# Shaping an antibody against an archaeal amidotransferase domain

How can an antibody grip a mostly helical surface where acidic and basic side chains lie close to nonpolar ones? It must cover the nonpolar patches while leaving nearby charges with partners or with water. The target here is an Asn/Gln amidotransferase domain-containing protein from ANME-1 cluster archaeon GoMg4, possibly a single domain of it.

Target sequence: MLLSASTRLHPQAIATVITENEAAVEDYQAGKKEALNFLGGQVMKHTRGRAEPKVVRTMLEERMRK

Starting antibody Fv: VH: EVQLVESGPALVKPTQTLTLTCSFSGFSLSTDSVEMSWIRQPPGKALEWLALIVDSGLGDYITYSSSLKTRLTISKDTSKSQVVLTMTNMDPVDTATYYCARLLDDVDKDPLGFDLWGRGTLVTVSS VL: QPVLTQPPSASGTPGQRVTISCSGSSSNIGLKGVSWYQQVPGTAPKLLIYGNNERPSGVPDRFSGSKSATSASLAISGLQSEDEADYYCAAGEKKRPTGLVFGGGTKLTVL

Co-folded model of the target and the binder:
Amino acid sequence: MLLSASTRLHPQAIATVITENEAAVEDYQAGKKEALNFLGGQVMKHTRGRAEPKVVRTMLEERMRK
Amino acid sequence: EVQLVESGPALVKPTQTLTLTCSFSGFSLSTDSVEMSWIRQPPGKALEWLALIVDSGLGDYITYSSSLKTRLTISKDTSKSQVVLTMTNMDPVDTATYYCARLLDDVDKDPLGFDLWGRGTLVTVSS
Amino acid sequence: QPVLTQPPSASGTPGQRVTISCSGSSSNIGLKGVSWYQQVPGTAPKLLIYGNNERPSGVPDRFSGSKSATSASLAISGLQSEDEADYYCAAGEKKRPTGLVFGGGTKLTVL
Repeated sequence: MLLSASTRLHPQAIATVITENEAAVEDYQAGKKEALNFLGGQVMKHTRGRAEPKVVRTMLEERMRK
Repeated sequence: EVQLVESGPALVKPTQTLTLTCSFSGFSLSTDSVEMSWIRQPPGKALEWLALIVDSGLGDYITYSSSLKTRLTISKDTSKSQVVLTMTNMDPVDTATYYCARLLDDVDKDPLGFDLWGRGTLVTVSS
Repeated sequence: QPVLTQPPSASGTPGQRVTISCSGSSSNIGLKGVSWYQQVPGTAPKLLIYGNNERPSGVPDRFSGSKSATSASLAISGLQSEDEADYYCAAGEKKRPTGLVFGGGTKLTVL
């Protein structure tokens, strides 16, 4: 099934969550992978459940890799 | 109505491991998220935060007080509606009332605030 | 020693306004929202203020909070005898994986 526009990327919500949760981002970058669970949850809350969890996780991983 | 109740031993011996259970009821009808902390207060002294467990439905995220992290383990058992704290190598200075508390969830504000507290359980570590 | 410093005591008379200060740094108070707790002796703490100045349901509007870059303040107007309690501020820290740091507490006496 092709995804609708409601599963599109949410770059502003992801940027906001990364900016607002510096400690969890530092945990992730130091190797604590569970921090991604928390950050993903925050993006889901900011998008009021409209984001797709797998997409959110992938985008967070990409944004925090650097 | 949401309620939190701490349970565990009232008295432990030095070097023993303390296990405390926070049982909660009256879950929010629309959510399975868990956002819980343990906080302690030695008699006549200030509140001290110990540990936080958060699960927004995508898995656990756990943080500990930096000074105590090697002695603390927090976990949850959602089937029993419980959060468990384990603290190793207890010492008389660890005598305190131990509270579990729920973290207020506000996505637009990044403050940590505990809006629901258990009544606390006093744990005395013998000398 | 507490990272957040509060005066150990404060006092006022019924009907007056009292403030309780909480001194920290830009890496805690200056970054994240501040919360305040009331603790009547022998009872669990109760949330009064979160997000620097927000009141949860059931907290009277005579309790208010404010903050600057390195400090926060709890104000209690129309002081009542039942306001006699211990008061704690709390804030998160940005550089550590910790939940909250509490102030040392202030014992408020209503004269």

Computation, not measurement, supplies every structure and every verdict on whether a change strengthens, weakens or maintains binding. Antibody residues are marked heavy or light and numbered sequentially along each chain. Each step modifies the incumbent, the best design so far, and is compared with it.

## CDR-H2, CDR-H3 and CDR-L1

Problem: Step 1 makes heavy Y61F in CDR-H2. What does removing a hydroxyl do?

Solution: The variant ranks far worse. Heavy Y61 lies against target A24, K32, E34, A35 and F38 and hydrogen-bonds to target D27. With phenylalanine, no reliable binding pose emerges. Since the ring remains, the hydroxyl's bond to D27 probably helps anchor the interface.

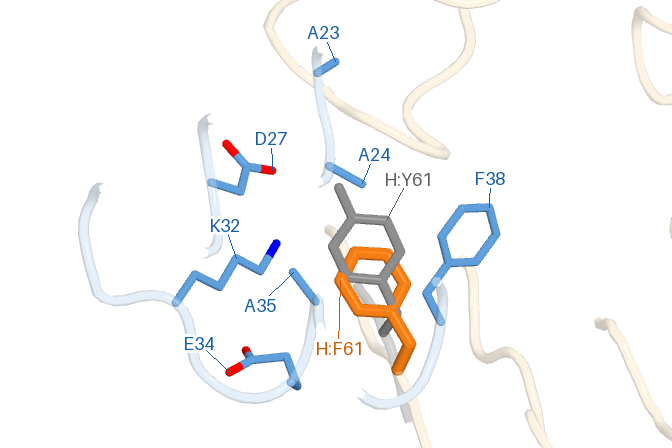
Heavy Y61F near target D27 and F38, with the old side chain gray, the new one orange and target residues blue. Throughout, dashed lines are the polar contacts of just the one model drawn; the description keeps to bonds found in a majority of the models.

Problem: Step 2 makes heavy P111E in CDR-H3. How does an acid compare with proline?

Solution: Predicted affinity increases, and this becomes the incumbent. Neither residue keeps a consistent contact with the target, although heavy V107 now reaches target H46. Releasing proline's backbone constraint may let the loop settle differently, but any such effect is indirect.

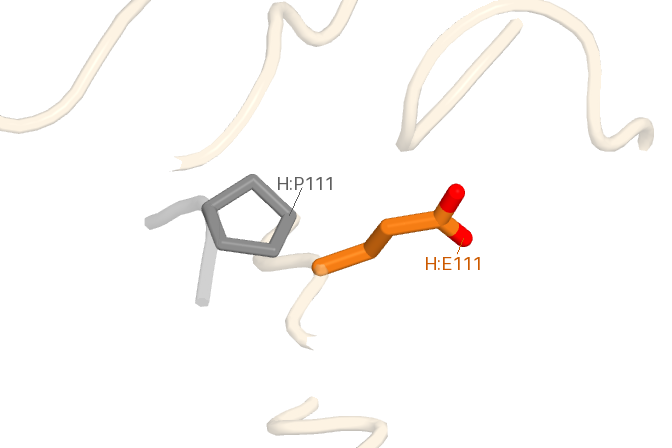
Heavy P111E, with no target residue near enough to draw.

Problem: Step 3 makes light K32R in CDR-L1. Are the two basic residues interchangeable?

Solution: Arginine comes out behind in the prediction. Lysine grazes target E20, whereas arginine finds no lasting partner. New contacts appear elsewhere, including light K94 with target A23, but heavy D60 loses its backbone hydrogen bond to target N37, and heavy V107 leaves target K45 and H46. The larger group may shift the whole pose.

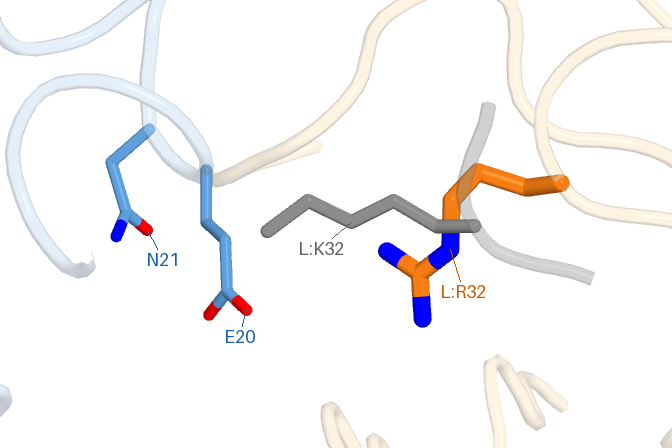
Light K32R beside target E20 and N21.

Problem: Step 4 makes light K32Y. How does an aromatic ring fare at this position?

Solution: It is a much poorer predicted binder, with no dependable pose. Tyrosine removes the positive charge near target E20 and adds bulk. Since arginine keeps the charge and also falls short, lysine's slender, flexible shape may matter too.

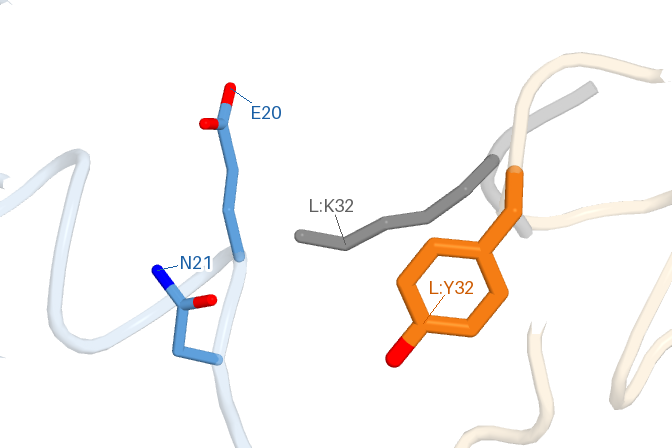
Light K32Y laid onto the earlier design's pose, near target E20 and N21.

## The heavy loops and CDR-L3

Problem: Step 5 makes heavy S56G in CDR-H2. What follows from deleting a small side chain?

Solution: The change is predicted to destabilize the complex. Serine hydrogen-bonds to the backbone of target N37, while glycine only brushes target G41. Losing a polar side chain and loosening the loop could both contribute.

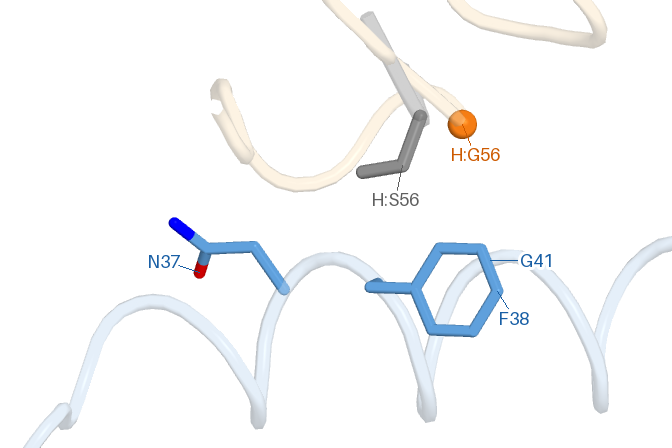
Heavy S56G with target N37, F38 and G41.

Problem: Step 6 combines heavy S56N in CDR-H2 with heavy V107P in CDR-H3. How does the pair perform?

Solution: It ranks better, and both changes are carried forward. Asparagine trades the hydrogen bond to target N37 for slight contact with target G41, Q42 and K45, so that bond appears dispensable in this combination. Proline rests against target K45 and H46, as valine does, and may stiffen the loop. Neither change is tested alone, so neither can take the credit.

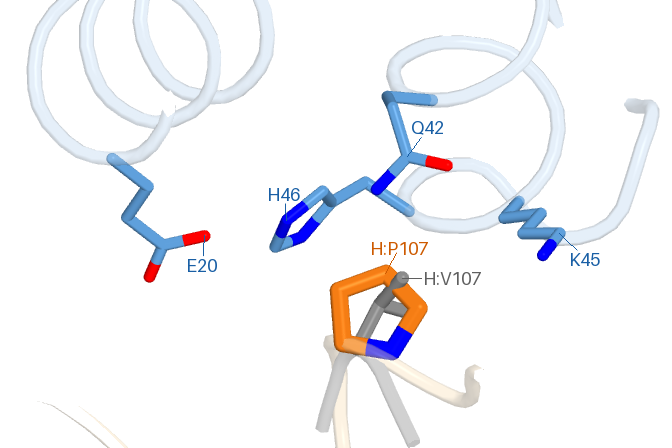
Heavy V107P with target Q42, K45 and H46.

Problem: Step 7 makes light P97L in CDR-L3. What does a larger hydrophobic side chain bring?

Solution: Predicted affinity decreases. Proline sits against target A23, whereas leucine meets target F38 instead. Leucine suits an aromatic neighbour, but that contact may not repay the loss of proline's fit and backbone restraint.

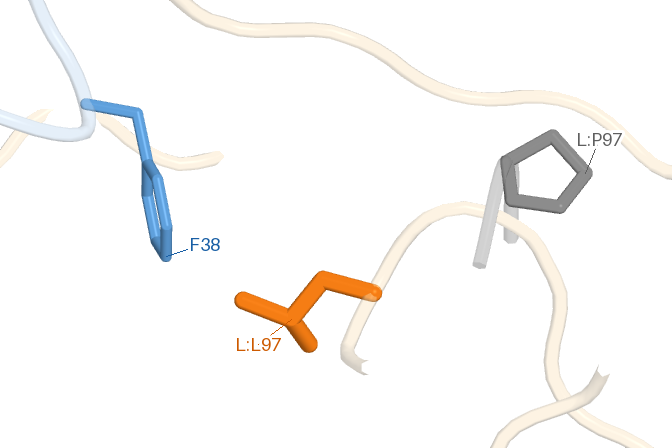
Light P97L near target F38, with the old binder laid onto the new pose.

Problem: Step 8 makes heavy D108A in CDR-H3. What happens when an acid becomes alanine?

Solution: The change is predicted to stabilize the complex and joins the incumbent. Aspartate nestles against target H46 and R48, with a hydrogen bond to the first and a salt bridge to the second. Alanine merely skims those residues and target K45. The contacts do not explain the gain. Perhaps an already acidic loop benefits from shedding a charge, while heavy D106 pairs with target R48.

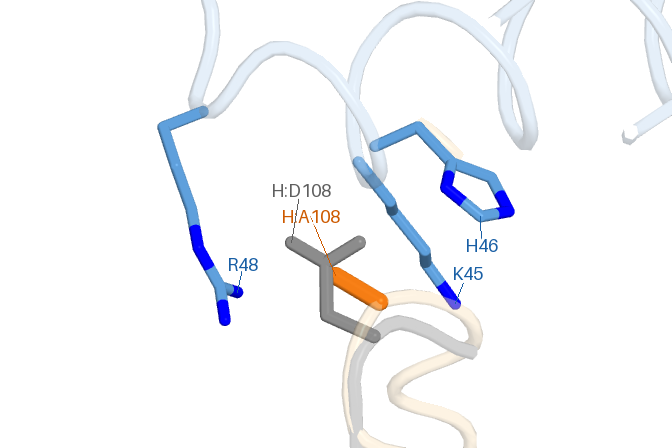
Heavy D108A with target K45, H46 and R48.

## CDR-H2 and its neighbours

Problem: Step 9 makes heavy V54L in CDR-H2. What does one extra carbon do?

Solution: Leucine ranks worse. It presses on target F38, which valine only grazes. Heavy N56 gains a hydrogen bond to target N37's backbone, and heavy P107 and K109 gain contacts, but light K94 loses its salt bridge to target E22. A tighter fit here may displace the light chain's edge of the interface.

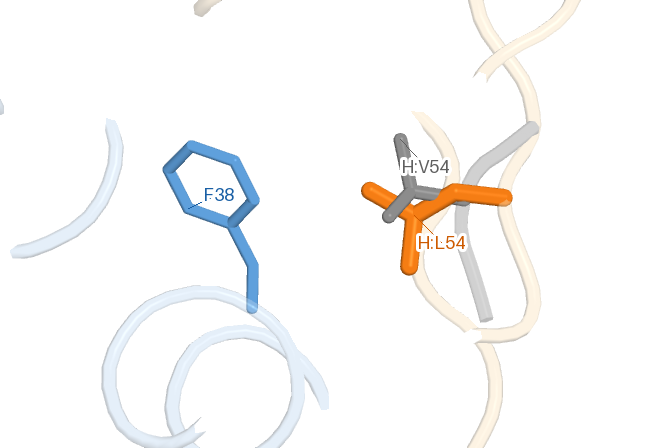
Heavy V54L beside target F38.

Problem: Step 10 makes heavy Y61R in CDR-H2. Can arginine stand in for tyrosine?

Solution: Predicted affinity drops sharply, and no trustworthy pose is found. Arginine could in principle pair with target D27 or E34, but it lacks the ring that covers target A24, A35 and F38. Taken with heavy Y61F, this suggests that the site needs both ring and hydroxyl.

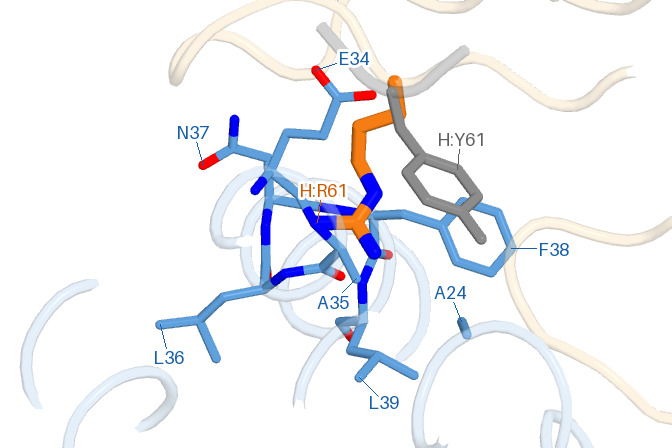
Heavy Y61R laid onto the earlier design's pose, near target A24, E34, A35 and F38.

Problem: Step 11 pairs heavy V54T in CDR-H2 with light K32R in CDR-L1. What is their joint effect?

Solution: The pair comes out far behind in the prediction. Threonine sits closer against target F38, and heavy N56 settles on target G41. However, arginine gives up lysine's faint contacts with target E20, N21 and Q42, and heavy D60 again loses its bond to target N37. That echoes step 3, but this step cannot divide the blame.

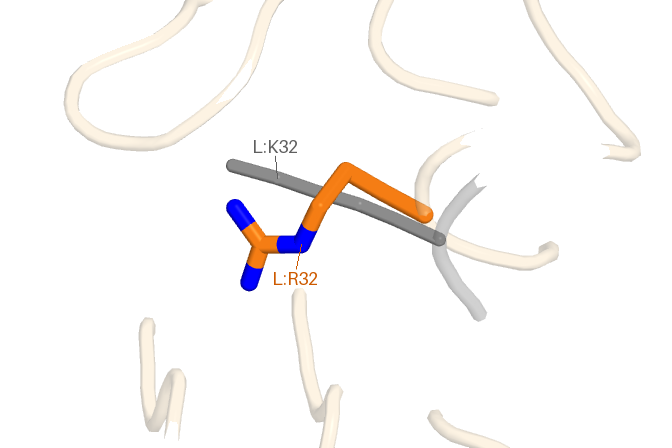
Light K32R with the old binder laid onto the new pose and no target residue near enough to draw.

Problem: Step 12 makes heavy L58Y in CDR-H2. How does a ring compare with leucine?

Solution: The variant is a poorer predicted binder. Leucine lies over target G40, while tyrosine moves to target G41 and P53. Glycine leaves the helix surface open to close approach, and leucine probably fits that spot better than a long, rigid ring.

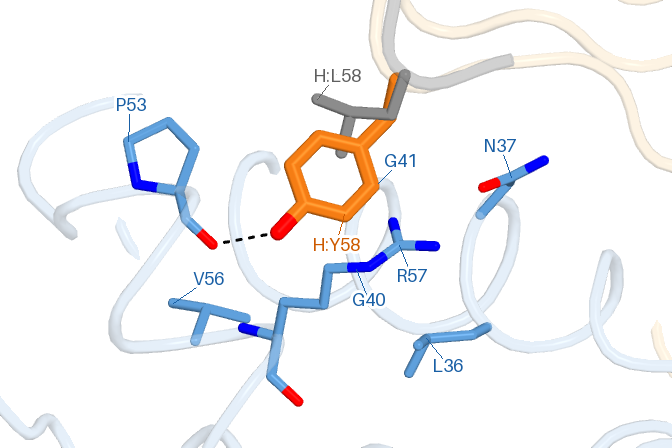
Heavy L58Y with target G40, G41 and P53.

Problem: Step 13 combines heavy V54T and heavy G57V, both in CDR-H2. How do two branched residues fare?

Solution: Together they are predicted to destabilize the complex. Threonine again leans on target F38, and valine reaches target P53, where glycine has no regular partner. Heavy N56 and L58 also engage target N37, and heavy P107 meets target Q42. These added contacts do not explain the loss, though a hydroxyl against a nonpolar ring may be costly.

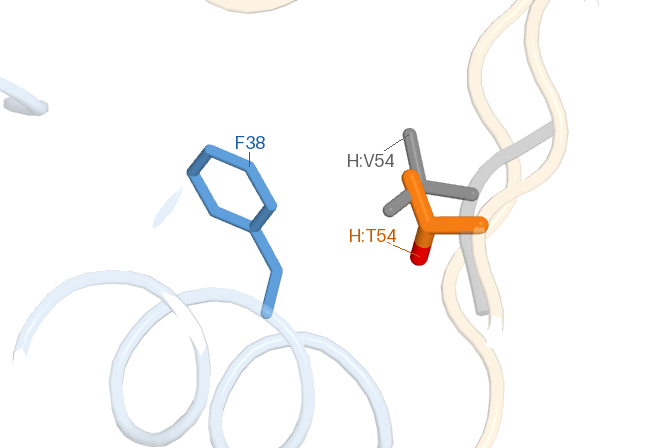
Heavy V54T beside target F38.

Problem: Step 14 makes heavy G57V alone. What does it contribute?

Solution: Predicted affinity is about unchanged, so the incumbent stays. Valine again meets target P53, heavy N56 and L58 engage target N37, and heavy L58 makes a backbone hydrogen bond to target R57. Light K95 loses its salt bridge to target E26, perhaps cancelling those gains. The comparison points to heavy V54T as the likely liability in step 13.

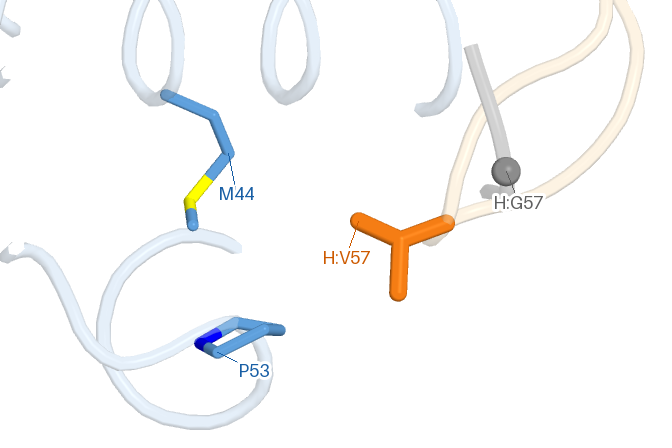
Heavy G57V with target M44 and P53.

Problem: Step 15 combines heavy N56W in CDR-H2 with heavy D106Q in CDR-H3. What does this pair do?

Solution: It ranks far worse and yields no credible pose. Tryptophan may crowd the helix where asparagine just reaches target G41 and K45, and glutamine cannot keep aspartate's salt bridge to target R48. Either change, or both, could be responsible.

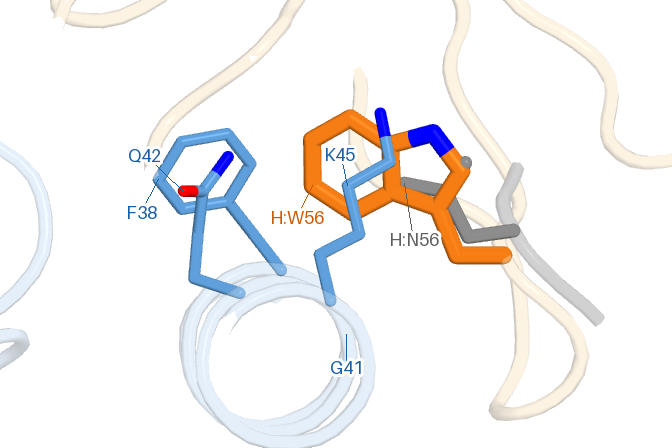
Heavy N56W with target F38, G41, Q42 and K45.

## What the target asks of a binder

The best design is the incumbent from step 8, carrying heavy S56N, V107P, D108A and P111E. It ranks far better than the start, with moderate confidence in its predicted interface.

Final sequence: VH: EVQLVESGPALVKPTQTLTLTCSFSGFSLSTDSVEMSWIRQPPGKALEWLALIVDNGLGDYITYSSSLKTRLTISKDTSKSQVVLTMTNMDPVDTATYYCARLLDDPAKDELGFDLWGRGTLVTVSS VL: QPVLTQPPSASGTPGQRVTISCSGSSSNIGLKGVSWYQQVPGTAPKLLIYGNNERPSGVPDRFSGSKSATSASLAISGLQSEDEADYYCAAGEKKRPTGLVFGGGTKLTVL

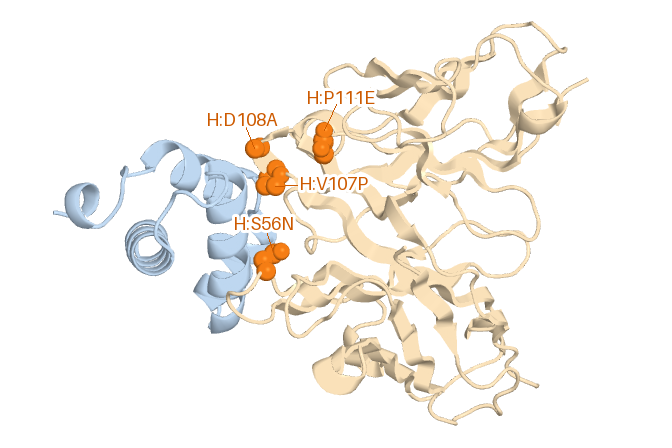
The final complex, with the target pale blue, the binder pale orange and side chains that differ from the start as orange spheres.

The predictions favor tyrosine at heavy 61, covering the patch around target F38 and bonding to target D27. Beside it, heavy D60 and I62 make backbone hydrogen bonds to target N37 and K32. Leucine suits heavy 58 over target G40, and valine suits heavy 54. Heavy N56 is favored as a pair with heavy P107, which rests on target K45 and H46, while alanine at heavy 108 and glutamate at heavy 111 are each preferred.

The modelled interface also matches charges, although these pairs are not tested individually. Heavy E35 and D106 meet target K45 and R48, and light K94 and K95 meet the acidic patch at target E22 and E26.

The predictions argue against replacing heavy Y61, light K32 or light P97 with the residues tried, against glycine at heavy 56, and against extra bulk at heavy 54 or 58. Threonine at heavy 54 is also suspect. Above all, they favor preserving the fit across both chains over adding contacts at any one position.